# Shaping a minibinder for lactose-specific enzyme IIA

The target is the lactose-specific phosphotransferase enzyme IIA component from Gammaproteobacteria.

Target sequence: MNKKISETQIMELICYAGECRSLLMQAIKKAKSFTFDEAEALIAQAEKSLLQAHSQQMALIAADEGEGELPTTIILVHAQDHIMNAVLLFDLAKELIDVYRQISHQSLNCK

Starting minibinder: SIVRNLKRLARLAEKVIEAPEEAEETFRQFNDTLDELKKEDAKLSEIMRRIVALLKRYFDNGDPDRFLQEVVDLIKIAVILYEANE

Structure prediction before any mutation:
Amino acid sequence: MNKKISETQIMELICYAGECRSLLMQAIKKAKSFTFDEAEALIAQAEKSLLQAHSQQMALIAADEGEGELPTTIILVHAQDHIMNAVLLFDLAKELIDVYRQISHQSLNCK
Amino acid sequence: SIVRNLKRLARLAEKVIEAPEEAEETFRQFNDTLDELKKEDAKLSEIMRRIVALLKRYFDNGDPDRFLQEVVDLIKIAVILYEANE
């Protein structure tokens, strides 16, 4: 059985992961300025993109049927790297926001 | 062609990094190229528009050039994928 991963499937996976990463970096910047409501809104948007990337990833796994029915290419591996980086950054961004909240409390108390 | 338009998107993305003082015009040229791509593959044009939006976000935020280069590389991956299937 010859299954093929379309070019647009690969690009969409990469796009969702990239959108997630970009939103997380922006959320961290907002937290650095103590604008935490905006940072949390960006985190929520990033989570939606990450869930879409995960959904696309699960669709590829299902199409492969655990038997290697889909060819593994370096570009597909690269796309997976983008997803895993976004997952890690998602967790780290939430931790960094917590750190900036602590800093904002200390700054206000020192005045 | 699809590949020609994708290659133009890649060149425009490089220009954002190389000539940031011209970025406003460069981003306008992205829109023209995406409109031409839409005539050939509407779904791909939509995806590439979202990727170009990543580049604009990084640029507007003043993020390091490394982040912009990552987006350039994503566009070049699209060129490689579609060129291999011509």

All structures and outcomes here are a structural model's predictions, plausible but untested by experiment.

## The binder's third helix and its surroundings

The first variant carries D63F, in the loop between the binder's third and fourth helices, and it ranks better than the starting design. D63 forms a salt bridge with the target's K29. Phenylalanine gives up that charge pair but rests against both K29 and the target's M25. Methionine and the long stem of lysine both offer nonpolar surface, and covering it is probably worth more than the salt bridge. This variant becomes the current lead.

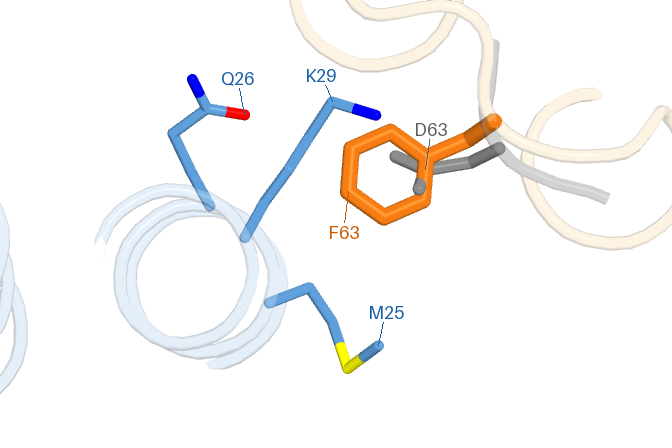
D63F is shown with the old side chain in gray, the new one in orange, and target residues M25, Q26 and K29 in blue. Each close-up shows one of several predicted models, with close polar atoms joined by dashes; only those that persist from model to model count as bonds in the text.

M48I, in the third helix, is predicted to destabilize the complex. Neither side chain keeps a consistent contact with the target, yet the binder's R57 loses its hydrogen bond to the target's S22. Isoleucine branches close to the backbone and may alter how the helix sits within the binder. The current lead keeps M48.

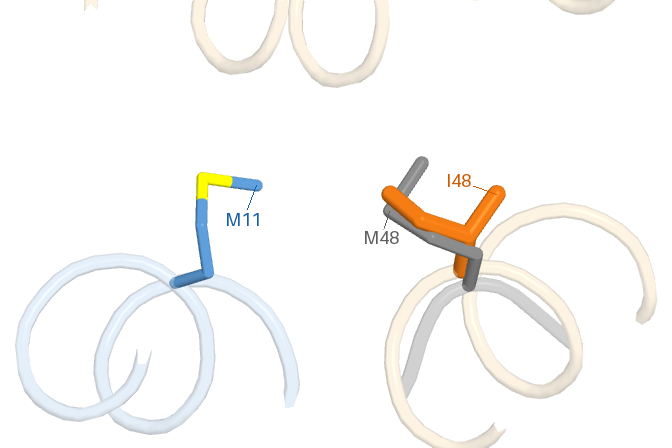
M48I is shown with target residue M11.

Combining Y58R in the third helix with E70K in the fourth makes the design rank far worse. In the current lead, Y58 lies against the target's S22 and E70 pairs with the target's R21. With both replaced, the model cannot reliably place the binder. Repulsion is a plausible cause, since that target arginine already has the binder's positive R66 nearby, but losing the aromatic ring could matter too. Neither replacement is kept.

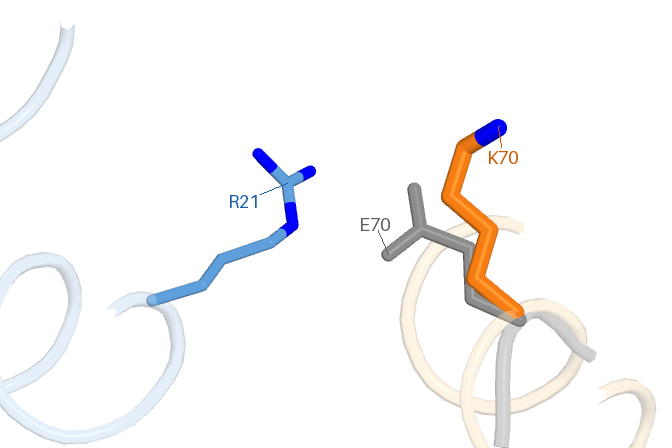
E70K is shown near target residue R21, with the variant laid onto the earlier design's pose.

Predicted affinity decreases sharply with R50K, in the third helix. R50 makes salt bridges to the target's E12 and E19 while lying along its C15 and Y16, and the lysine variant has no clear binding arrangement. Lysine retains the charge, but its single amino group may be unable to span two glutamates as arginine's broad, forked tip does.

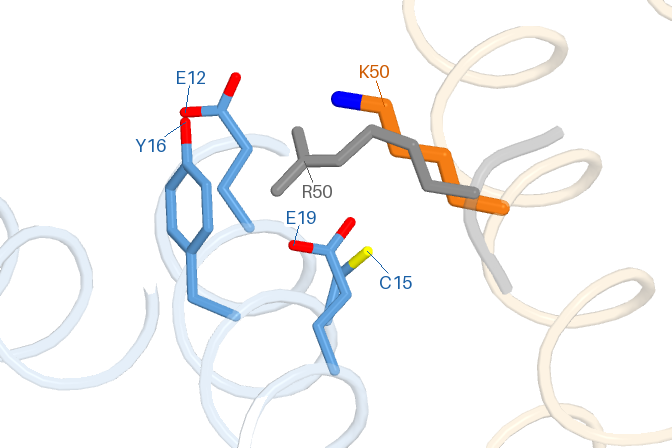
R50K is shown with target residues E12, C15, Y16 and E19.

R50N also ranks far worse than the current lead, and the binder's placement is again uncertain. Short, neutral asparagine cannot supply either salt bridge. Together, the two variants suggest that this position needs arginine's reach and shape as well as its charge, and R50 stays.

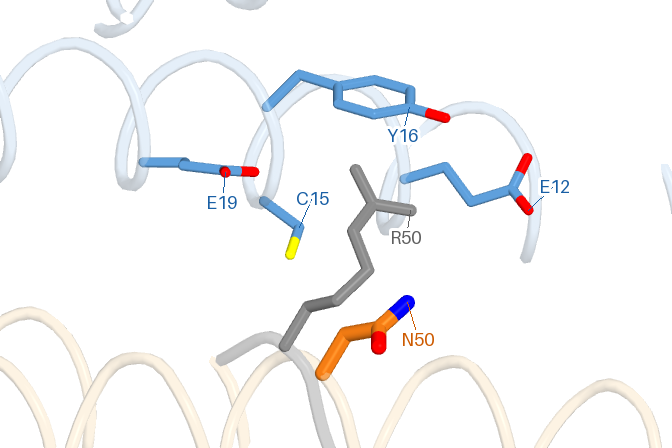
R50N is shown with target residues E12, C15, Y16 and E19.

At the end of the third helix, N61Q decreases predicted affinity. Both amides touch and hydrogen-bond to the target's Q26, and a backbone hydrogen bond with the target's K29 persists, so the local contacts do not explain the result. The binder's R57 does lose its hydrogen bond to the target's S22, perhaps because the longer side chain shifts the helix. N61 is retained.

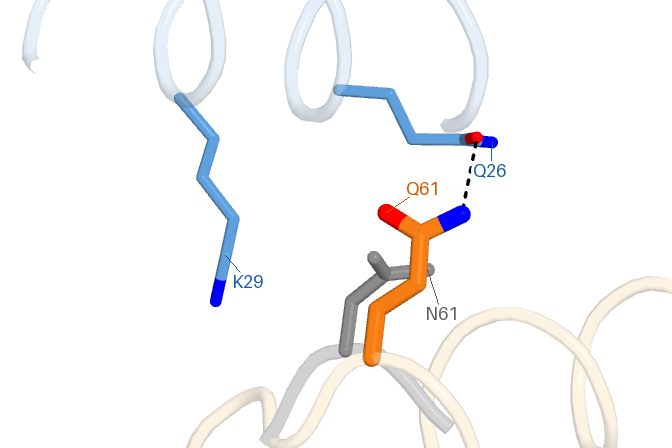
N61Q is shown with target residues Q26 and K29.

## The middle of the fourth helix

L74V and A78L together are predicted to strongly destabilize the complex. In the current lead, L74 meets the target's I14, and A78, one turn along, meets the target's M11. The variant shortens one side chain and enlarges the other, leaving no dependable model of the interface. Both remain hydrophobic, which points to a problem of shape, though this pair alone cannot say where. Both replacements are dropped.

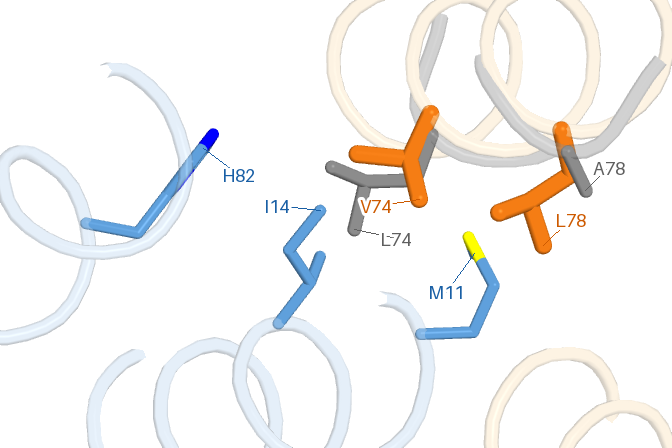
L74V and A78L are shown near target residues M11, I14 and H82, with the variant laid onto the earlier design's pose.

A78V on its own ranks far worse. Valine adds just two carbons to the methyl group that touches the target's M11, yet the binder no longer has a well-defined place on the target. The helix may approach too closely here to admit a branched side chain.

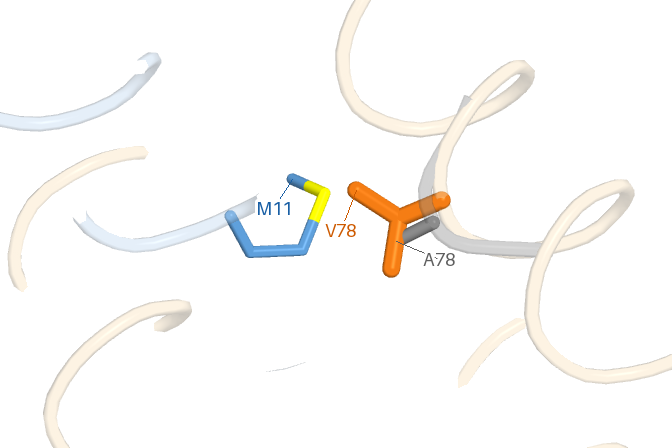
A78V is shown near target residue M11, with the variant laid onto the earlier design's pose.

With A78M, predicted affinity again decreases steeply, and the model gives no trustworthy contacts. Methionine is flexible, unbranched and comfortable in helices, so branching cannot be the whole explanation. Every larger residue tried here comes with a large loss, suggesting that the target's M11 leaves room for little more than alanine. The current lead keeps A78.

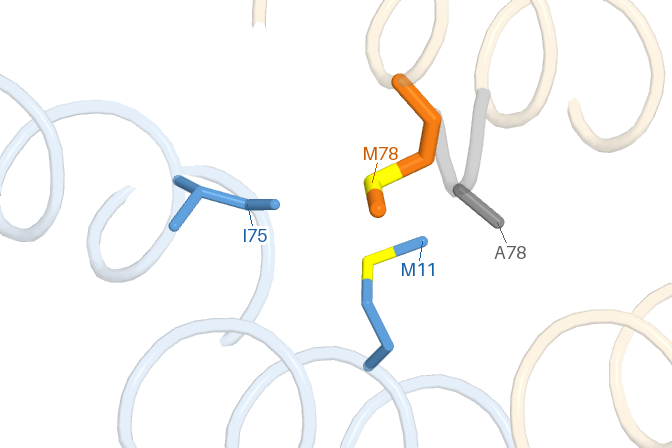
A78M is shown with target residues M11 and I75.

## Polar contacts along both helices

The variant with R57Q in the third helix and E70Q in the fourth ranks worse. Q57 preserves the hydrogen bond to the target's S22 but lacks arginine's close fit along target residues S22, L23 and Q26. Q70 reduces the salt bridge with the target's R21 to a hydrogen bond, and the binder's F63 loses touch with the target's K29. Any of these losses could contribute, and neither replacement is carried forward.

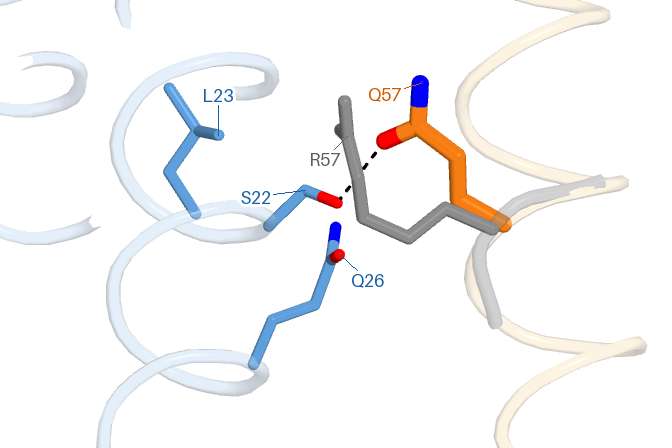
R57Q is shown with target residues S22, L23 and Q26.

Near the binder's C-terminus, N85H is predicted to destabilize the complex. Like asparagine, histidine sits against the target's E7 and hydrogen-bonds to it. The differences appear at the target's T8, which loses its contact with the binder's I47 and the hydrogen bond between its backbone and the binder's Y82. The bulkier ring may nudge this end of the interface apart. N85 stays.

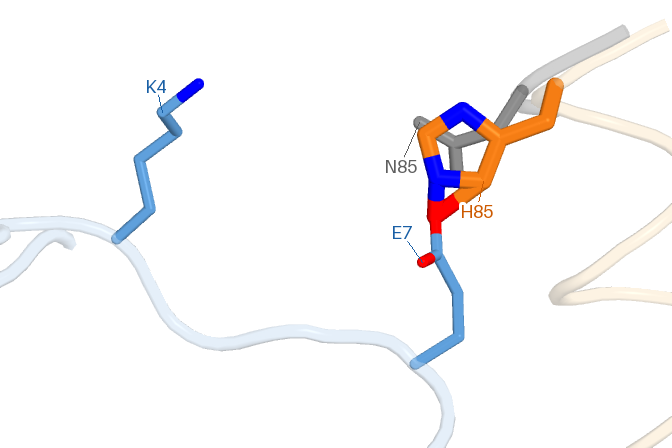
N85H is shown with target residues K4 and E7.

Predicted affinity increases with R57V, in the third helix. Valine touches only the target's Q26, giving up arginine's contacts with S22 and L23, and the binder's R50 loses contact with the target's Y16. On the fourth helix, however, E70 now fits against the target's R21 and L74 reaches the target's H82. The smaller residue may let the binder settle in a way that favors that helix. The current lead now carries D63F and R57V.

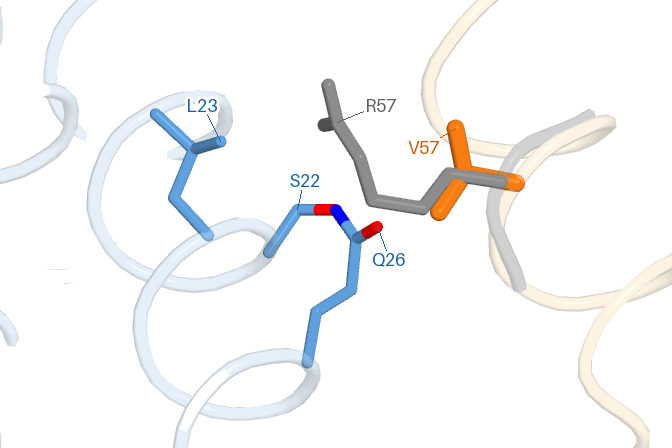
R57V is shown with target residues S22, L23 and Q26.

## Side chains facing the target's M25 and M11

F67R and L81N, toward opposite ends of the fourth helix, give a variant that ranks far worse. F67 covers the target's M25, while L81 nestles among target residues E7, I10, M11 and I75. With a charge at one site and a polar amide at the other, the model finds no convincing complex. Lost hydrophobic contact is the likely cause, although the two effects cannot be separated. The current lead is unchanged.

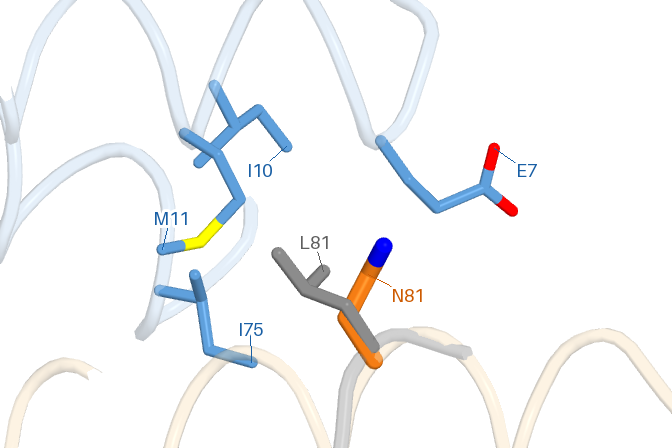
L81N is shown near target residues E7, I10, M11 and I75, with the variant laid onto the earlier design's pose.

In the loop, F63I is predicted to destabilize the complex greatly. F63 spans the target's M25 and K29, whereas the isoleucine variant cannot be positioned with confidence. The starting design has a defined interface with aspartate here, so hydrophobicity alone does not account for the pattern. Isoleucine's branching near the backbone may suit this loop poorly. F63 is kept.

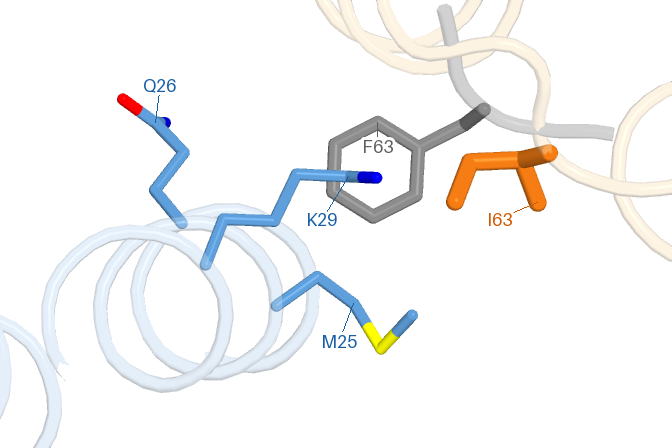
F63I is shown with target residues M25, Q26 and K29.

## Across the two-helix face

V57R in the third helix and L74D in the fourth together rank better than the current lead. The restored arginine lies along the target's S22, L23 and Q26 and hydrogen-bonds to S22 and Q26. D74 still touches the target's I14 but no longer its H82. Elsewhere, the binder's I77 gains contact with the target's I75, while its R50 and N61 fit less closely against the target's E19 and K29, respectively.

This variant becomes the current lead. It differs from the earlier lead carrying D63F alone only by L74D, so the successive rankings favor aspartate over leucine when R57 is present. The contacts do not make the reason clear, and D74 is untested alongside V57.

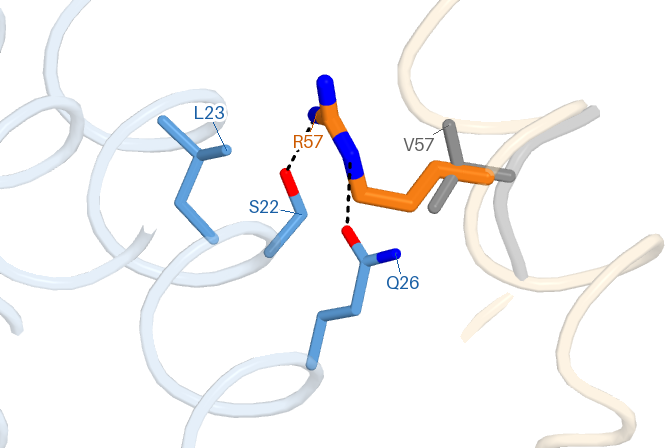
V57R is shown with target residues S22, L23 and Q26.

K43H, early in the third helix, leaves predicted affinity essentially unchanged. Lysine's salt bridge with the target's E12 gives way to a histidine contact with the target's T8, which the binder's I47 now touches too. The exchange appears to be about even, and the current lead keeps K43.

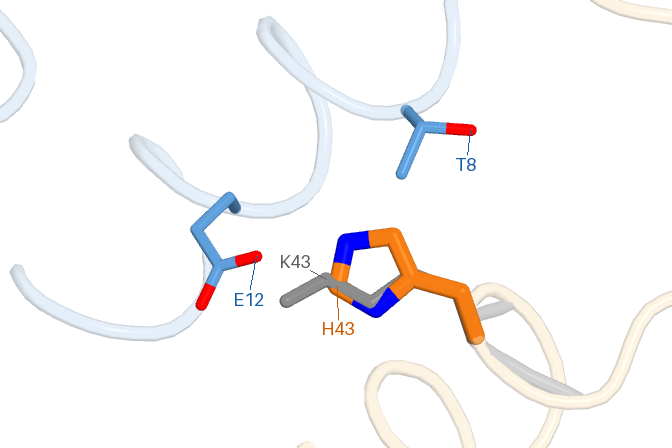
K43H is shown with target residues T8 and E12.

## The whole interface

The best design overall carries D63F and L74D, with position 57 back at its original arginine. It ranks far better than the start, and its interface is predicted with confidence.

Final minibinder: SIVRNLKRLARLAEKVIEAPEEAEETFRQFNDTLDELKKEDAKLSEIMRRIVALLKRYFDNGFPDRFLQEVVDDIKIAVILYEANE

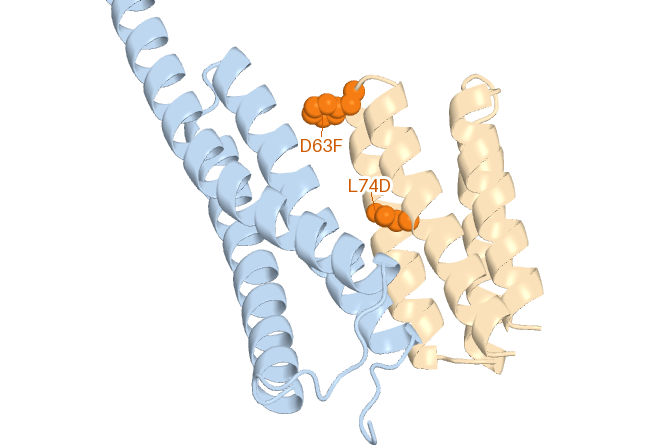
The final complex is shown with the target in pale blue, the binder in pale orange, and the side chains changed by D63F and L74D as orange spheres.

The predictions favor a binder that presents two helices, combining charge pairs with closely fitted nonpolar groups. On the third helix, they favor arginine at 50 to bridge the target's E12 and E19, and asparagine over glutamine at 61. Position 57 accepts valine or arginine, with arginine accompanying aspartate at 74 in the best design, and position 43 takes lysine or histidine about equally well.

Around the target's M25, the favored design has aromatic rings at binder positions 58, 63 and 67. Its fourth helix offers glutamate at 70 to the target's R21, a small alanine at 78 to the target's M11, leucine at 81 to the target's I10, M11 and I75, and a compact asparagine at 85 to the target's E7. Support for binder positions 58, 67, 70 and 81 is less direct, since they are replaced only in pairs.

The predictions disfavor extra bulk at binder position 78, shorter substitutes for arginine at 50, and isoleucine at 48 or 63. They also suggest avoiding added positive charge near the target's R21 and polar replacements for the hydrophobic side chains that cover its M11 and M25.